Engineer: The surface this nanobody covers is a patch of strands and loops, rich in methionines and aromatic rings, with a few basic residues. It belongs to a TfoX N-terminal domain-containing protein from Intrasporangiaceae.

The target sequence is: MTKPTDDGRAKFDVLVEELSAELDVQRASMFGMPSIKRRGGKAFAGLYGDDMVFKLDGPAHAEALSLEGAHLFEPMAGRPMKAWVQVPPAHEQRWLELAKAAEQALG

The starting binder is: QLQLVESGGGLVQAGGSMRLSCAASGSISGYIMGWHRQAPGKQRELVAAIGFGRTDYDDSVKGRFTISRDNTKNTVYLQMNSLKVEDTAVYYCARWDYDDMNDPDYWGQGTQVTVSS

Predicted starting complex, target first:
């Protein structure tokens, strides 16, 4: 896994705190990637390097992919993960809304 | 469908070593493979994973356990050294498909590892 910088980790921590104010979420780890899961449920967001990855569907998926520099999460070359969108920190102002959409997409 | 069969478990004294094997009935090449364990009264937890061009380990096993794979034999291994009583658990092999990283899509039946003091 690509490790985050101190700045990227700090931004992730802020996002977790912001989400926790509104949703029942927990910190988790997926293959060494810091992540966020619904309490008793599945992960919906993670920190890959300094980028966020969000598991999305429907319009939120398309909107996330439309952001400059965003792409499907592809940690193994040639094998993109269709539901997970990787969003660079240039769009950090969008991270809270994307994380809420990802949590809602869990159903 | 894909079947995963673990072997190599058993009884071992603390400080000893053991190697687990996981034979897959189909290709593992290009997939994330991993080992989980479930100790009595506890939740199943990820121990080690191999994929994304790297390996990853739970903090409690770093430096003691090594995951490896042989794609030509469709087999995943877990080398466990310096075993501790707290490593006692049923160990499960798992494969993730690329659609979801949350839960493995395939699980083995498990193999018991018992570490005695």
């Amino acid at each position: 896994m690509t490790k985050p910088t101190d700045d990227g980790r700090a931004k992730f921590d802020v996002l977790v705190e912001e989400l926790s104010a509104e949703l029942d979420v927990q910190r988790a780890s997926m293959f060494g990637m810091p992540s966020i899961k619904r309490r008793g449920g599945k992960a919906f967001a993670g920190l890959y390097g300094d980028d966020m990855v969000f598991k999305l569907d429907g319009p939120a998926h398309a909107e996330a992919l439309s952001l400059e520099g965003a792409h499907l999460f592809e940690p193994m070359a040639g094998r993109p993960m269709k539901a997970w969108v990787q969003v660079p920190p240039a769009h950090e102002q969008r991270w809270l809304e994307l994380a809420k959409a990802a949590e809602q997409a869990l159903g | 469908q894909l079947q995963l069969v673990e072997s190599g478990g058993g009884l071992v004294q603390a400080g000893g070593s053991m190697r687990l094997s996981c034979a897959a009935s189909g290709s593992i090449s290009g997939y994330i493979m991993g080992w989980h364990r479930q100790a009595p009264g506890k939740q199943r937890e990820l121990v080690a994973a191999i994929g994304f061009g790297r390996t990853d380990y739970d903090d409690s096993v770093k430096g003691r356990f090594t995951i490896s794979r042989d794609n030509t034999k469709n087999t995943v291994y877990l080398q466990m050294n310096s075993l501790k009583v707290e490593d006692t658990a049923v160990y499960y092999c798992a494969r993730w498909d690329y659609d979801d990283m949350n839960d493995p899509d395939y699980w083995g039946q498990g193999t018991q590892v018992t570490v005695s003091s």

Numbering runs sequentially along each chain, with no antibody scheme. How do the two meet?

Analyst: Every structure and outcome here is predicted, not measured. Target F31 is surrounded by binder I32 from CDR1, A49, F52 and D56 from CDR2, and W96 from CDR3. Further along CDR3, binder M101 lies among target M30, F31, M33, F73, M81 and W84. Each mutant is compared with the incumbent, the best design so far, and its mutations carry forward only if it scores above that design.

Engineer: What does R54→M/N102→D do?

Analyst: It scores level with the incumbent. In CDR2, binder R54 rests against target M1, whereas methionine only grazes target F31. In CDR3, aspartate keeps asparagine's hydrogen bond to the backbone of target A43 and still touches target K42, but a negative charge beside that lysine brings no evident gain.

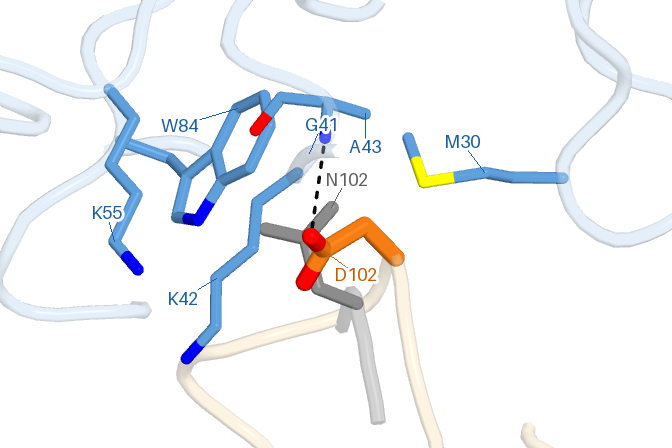
N102→D, with the old side chain gray, the new one orange, and target residues including K42 and A43 blue. The close-ups each come from a single predicted structure, whose polar contacts are dashed; only those that persist from model to model count as bonds in the text.

Engineer: And I32→R/F52→L?

Analyst: That scores below the incumbent. Originally both binder residues touch target F31, and F52 also reaches target P75 and M76. The mutant cannot be placed reliably, so its contacts offer no explanation.

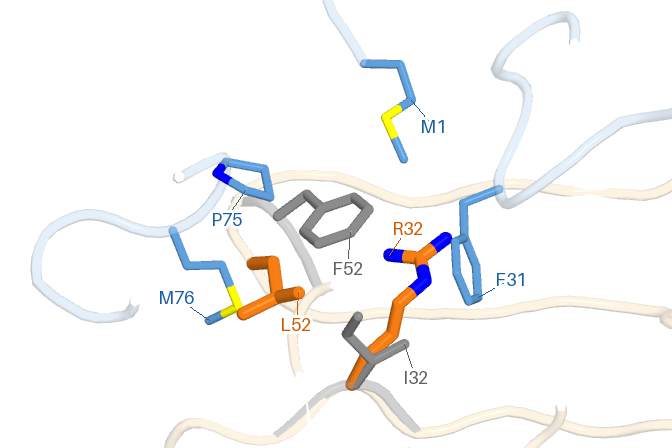
I32→R/F52→L laid onto the earlier pose, near target F31, P75 and M76.

Engineer: What about G53→A alone, in CDR2?

Analyst: It scores about the same. The glycine has no consistent contact with the target, and the mutant's pose is too uncertain to say what the added methyl group does.

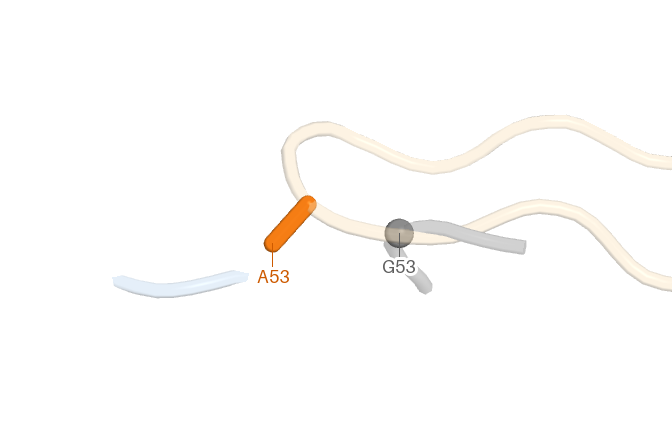
G53→A, with no target residue close enough to be drawn.

Engineer: How does F52→I/M101→L/N102→W fare?

Analyst: It ties with the incumbent, although the pose shifts. Binder I52 leaves the phenylalanine's partners for target R79, and L101 covers a smaller patch, target F73, P75 and M81. Binder W102 gives up the hydrogen bond to target A43 but spreads over target residues including M30, M33 and W84. Its large ring may compensate by covering surface the methionine vacates.

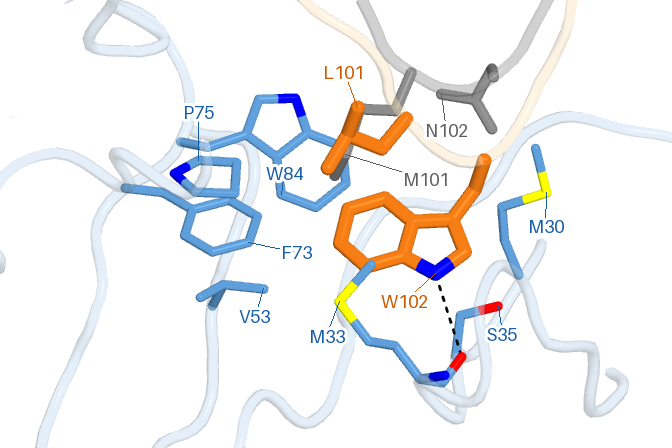
M101→L and N102→W among target M30, M33, F73, P75 and W84.

Engineer: What happens with I32→N/M101→F?

Analyst: The pair scores on a par with the incumbent. Binder N32 touches target F31, as isoleucine does. The ring at binder 101 retains target M30, F31, F73 and M81, but misses M33 and W84, which the flexible methionine reaches.

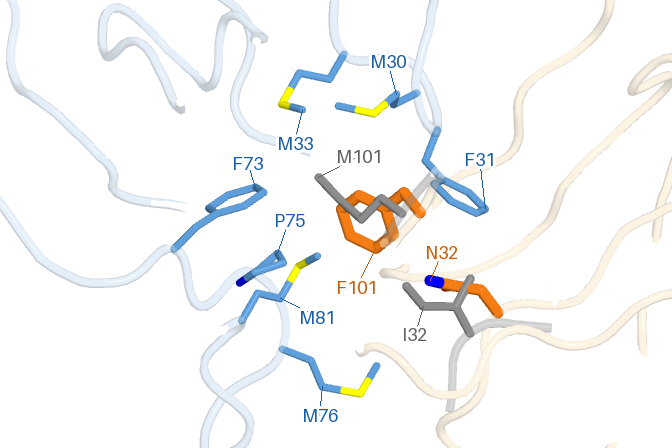
I32→N/M101→F beside target M30, F31, M33, F73 and M81.

Engineer: And I32→N by itself?

Analyst: It scores above the incumbent and takes its place. The smaller, polar side chain still meets target F31. Elsewhere, binder D56 settles against target G32, while binder Y98 gains contact with target M81 and a hydrogen bond to the backbone of target R79. Those Y98 contacts also appear with R54→M/N102→D, so they hardly explain the gain. The comparison does suggest that M101→F cancels the benefit in the previous mutant.

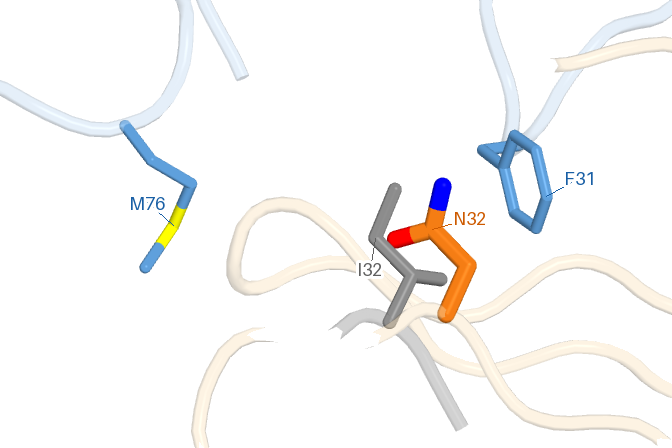
I32→N beside target F31 and M76.

Engineer: With N32 in place, what does G53→A/R54→G do?

Analyst: It scores far above the incumbent, and both mutations carry forward. Binder 53 previously has no steady partner, and 54 leans on target M1. Now both form main-chain hydrogen bonds with the backbone of target F31. Binder A53 also nestles against target G32 and M33, and binder F52 extends to target M33, Y48 and F73. Since G53→A alone makes no difference earlier, glycine at 54 probably matters, alone or with the alanine, perhaps by letting CDR2 bend closer.

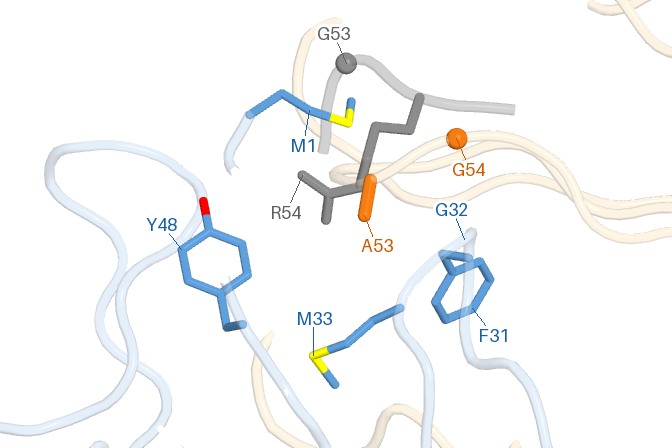
G53→A/R54→G with target M1, F31, G32, M33 and Y48.

Engineer: What about G54→S/T55→V/Y98→W?

Analyst: That mutant scores far below the incumbent. Binder S54 keeps the backbone bond to target F31, V55 stays as peripheral as threonine, and W98 covers target M76 and R79 like tyrosine, adding a bond to the R79 backbone. However, binder A53 loses its bond to target F31 and its contact with target M33. Serine may distort the turn, though no mutation is isolated.

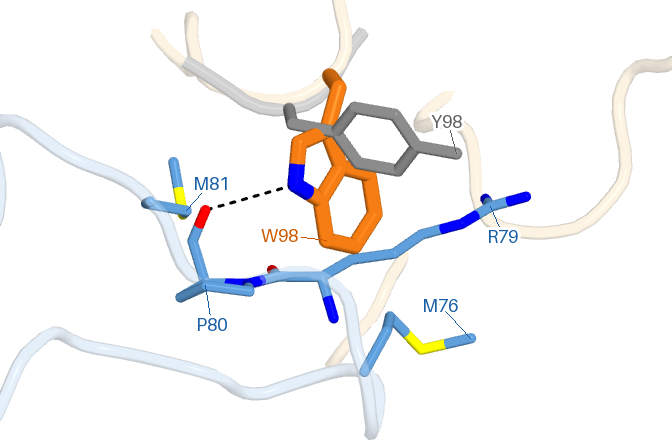
Y98→W near target M76, R79, P80 and M81.

Engineer: How about F52→N/D99→N?

Analyst: It scores far below. Binder F52 spans target F31, M33, Y48, F73 and P75, whereas asparagine merely brushes P75. Neighbouring binder A53 also loses its hold on the target loop. Binder 99, in CDR3, is marginal either way, so removing a ring from a hydrophobic patch is the likelier cause.

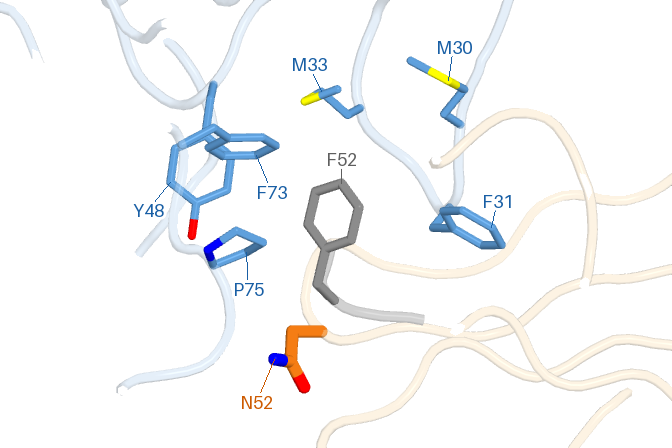
F52→N among target F31, M33, Y48, F73 and P75.

Engineer: And I50→Y/G51→W/D103→A?

Analyst: This also scores far below the incumbent. In CDR2, binder 50 loses its faint contact with target F31, while W51 presses against that ring where glycine only skims it. Binder F52 loses target F31, M33 and Y48, suggesting crowding. In CDR3, alanine removes a salt bridge to target K42, so several causes are possible.

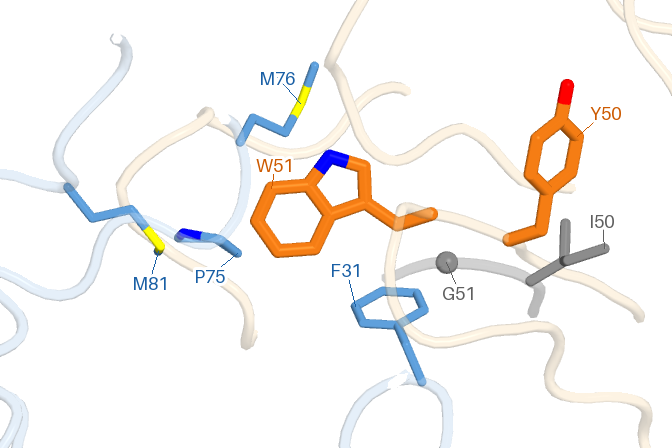
I50→Y and G51→W near target F31, P75, M76 and M81.

Engineer: What does G54→M do alone?

Analyst: It scores far below the incumbent. Methionine touches target M1 and F31, but glycine's backbone bond to F31 disappears, and binder F52 comes away from target F31, M33 and Y48. This isolates position 54. Glycine allows backbone angles that other residues resist, which could also explain why exchanging arginine for methionine earlier makes no apparent difference.

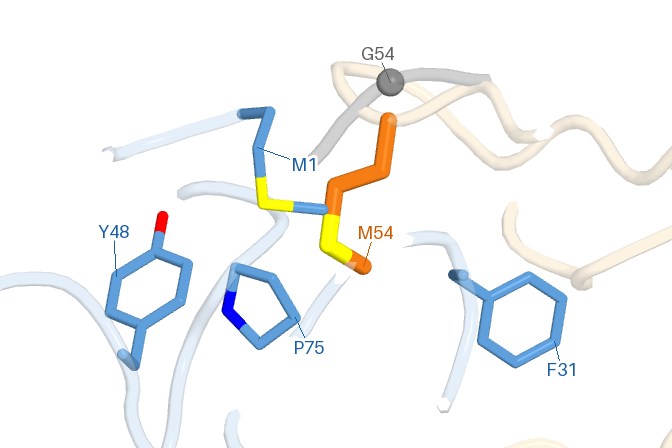
G54→M, with the old binder laid onto the new pose, near target M1, F31 and Y48.

Engineer: What about A53→I/D100→E?

Analyst: It scores level with the incumbent. Binder I53 trades alanine's backbone bond for nonpolar contact with target M33, Y48 and F73, while binder F52 loses target F31, M33 and Y48. In CDR3, the longer E100 forms a salt bridge with target K55, which aspartate scarcely reaches. The gains plausibly offset the losses.

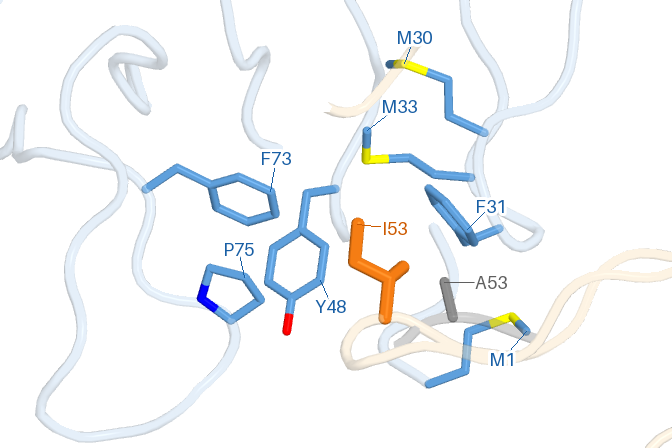
A53→I among target F31, M33, Y48 and F73.

Engineer: How does G54→M/M101→P come out?

Analyst: It scores far below, with no trustworthy pose. It replaces both the glycine bonded to target F31 and the methionine lying in the target's hydrophobic patch. G54→M alone already causes a large drop, so proline's share is unknown.

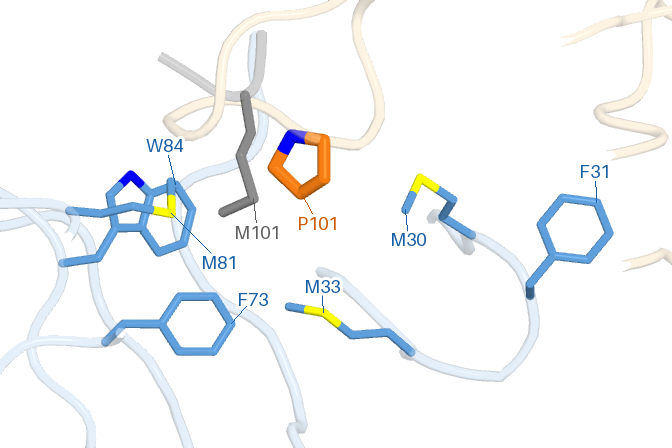
M101→P with target M30, F31, M33, F73, M81 and W84.

Engineer: And T55→H/D56→V/M101→Y?

Analyst: That scores far below the incumbent. Binder D56 hydrogen-bonds to target S29 and the backbone of target F31 and G32. Valine's side chain cannot, and simply touches F31. Binder H55 loses threonine's light contacts, and Y101 misses target M33, F73 and W84. The backbone bonds from binder A53 and G54 vanish too, so polar and hydrophobic losses may both contribute.

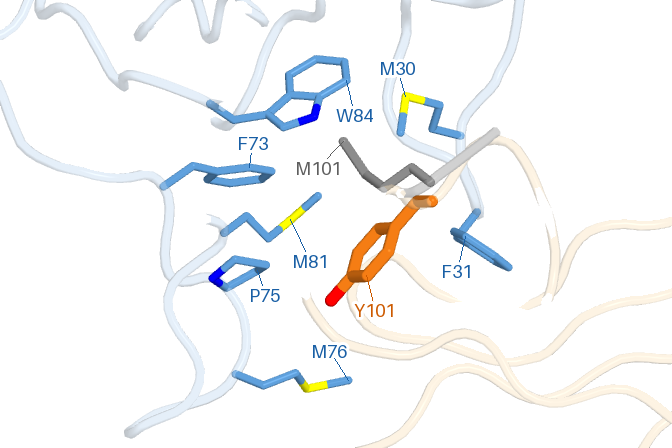
M101→Y among target M30, F31, F73, M81 and W84.

Engineer: Within CDR3, what does W96→L/Y98→R do?

Analyst: The mutant scores far below the incumbent. Leucine still meets target F31, with less surface to offer than tryptophan. Binder Y98 lies against target M76 and R79, whereas arginine keeps only R79 and brings two positive charges together. Repulsion is a reasonable inference, but the lost tryptophan may matter too.

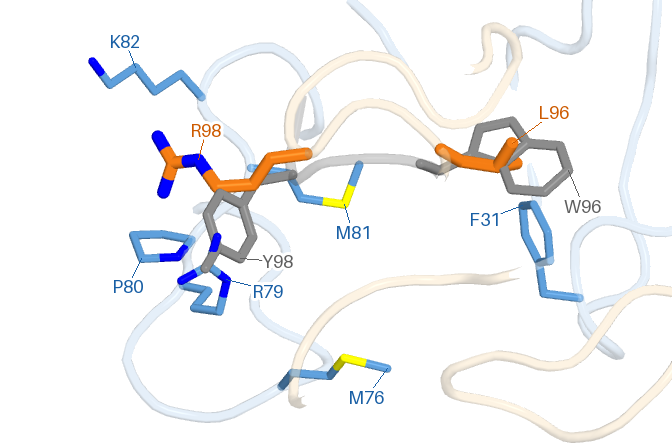
W96→L/Y98→R near target F31, M76, R79 and M81.

Engineer: What about Y98→E/D103→T/D105→A, in the same loop?

Analyst: It scores above the incumbent, and all three mutations carry forward. Binder E98 gives up target M76 but stays against target R79. Binder T103 loses aspartate's salt bridge to target K42, and 105 has no stable contact before or after. Glutamate may suit the arginine's positive charge, but no salt bridge appears between them and the credit cannot be assigned. Binder M101 also loses target M33, so the contacts leave the gain largely unexplained.

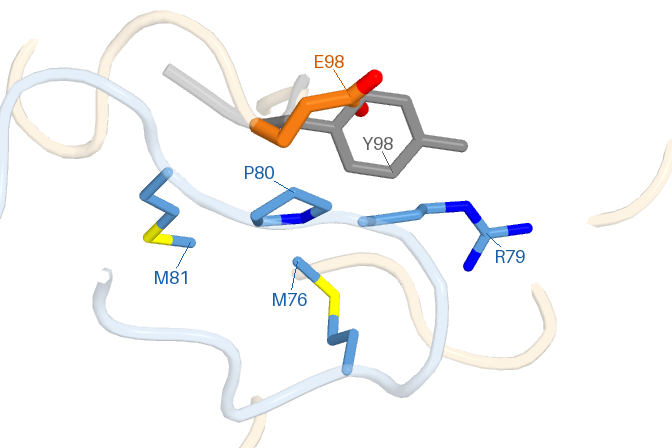
Y98→E beside target M76, R79, P80 and M81.

Engineer: How does N32→R/F52→D fare?

Analyst: It scores far below the new incumbent. Binder R32 keeps target F31 and adds target M81, but D52 abandons the ring's broad contacts and only grazes target P75 and M76. Binder A53 again loses its hold on the target loop. The resemblance to F52→N suggests that small polar side chains suit this nonpolar patch poorly.

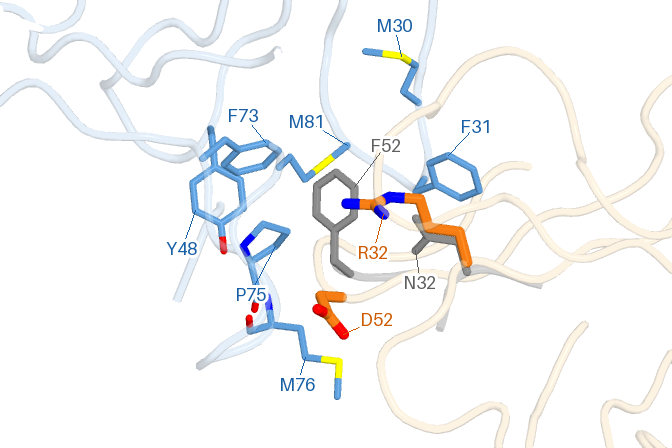
N32→R/F52→D among target F31, Y48, F73, P75 and M81.

Engineer: And S29→Q, in the binder's CDR1?

Analyst: It scores about the same. Serine lightly touches target R79, and glutamine hydrogen-bonds to it through the binder's main chain, which may be why the side chain matters little.

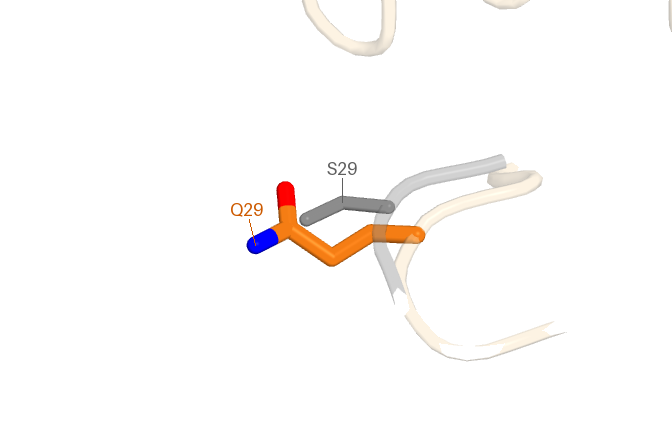
Binder S29→Q, with no target residue near enough to be drawn.

Engineer: What about Y31→F/D56→E on the binder?

Analyst: That scores below the incumbent. Binder 31, in CDR1, still lies against target R79, but loses its hydrogen bond along with the hydroxyl. Binder E56 keeps aspartate's hydrogen bonds but no longer sits snugly against target F31, and binder E98 slips off target R79. Either mutation could be responsible.

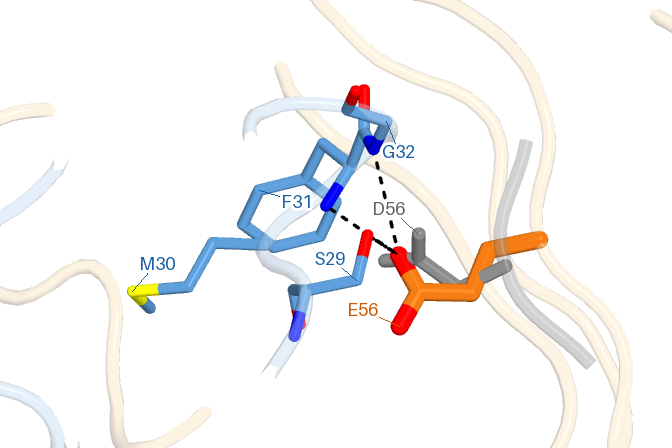
D56→E beside target S29, M30, F31 and G32.

Engineer: Which design is best overall?

Analyst: The one carrying I32→N/G53→A/R54→G/Y98→E/D103→T/D105→A. It scores far above the start, and its interface is predicted with confidence.

Its sequence is: QLQLVESGGGLVQAGGSMRLSCAASGSISGYNMGWHRQAPGKQRELVAAIGFAGTDYDDSVKGRFTISRDNTKNTVYLQMNSLKVEDTAVYYCARWDEDDMNTPAYWGQGTQVTVSS

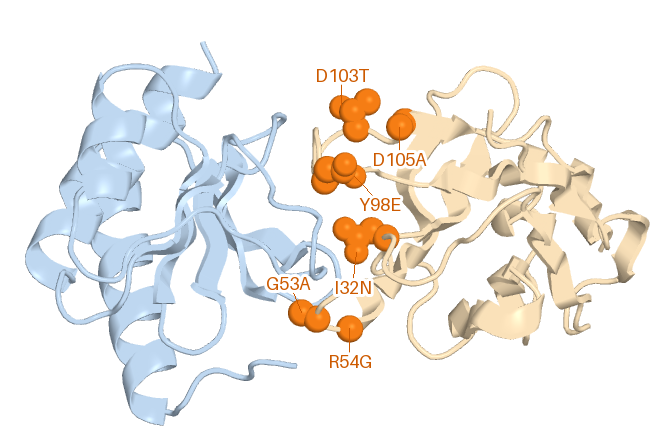
The whole final complex, target pale blue and binder pale orange, with side chains that differ from the start as orange spheres.

Engineer: So what does this target want from a binder?

Analyst: The predictions favor enclosing target F31 with binder N32, A49, F52 and W96, while binder A53, G54 and D56 hydrogen-bond to its backbone. Single mutations support asparagine over isoleucine at 32 and, strongly, glycine over methionine at 54. Position 53 appears more tolerant.

The other preferences rest mostly on combined mutations. On the binder, they point to an aromatic ring at 52 and a flexible methionine at 101 for the hydrophobic patch, and a short acidic side chain at 56. Binder N102 bonds to the backbone of target A43, while binder Y31, with its hydroxyl, and E98 meet target R79.

The predictions argue against replacing binder G54, putting small polar residues at 52, adding bulk at 50 and 51, stripping the hydrogen bonds from 56, or placing a positive charge at 98 beside target R79.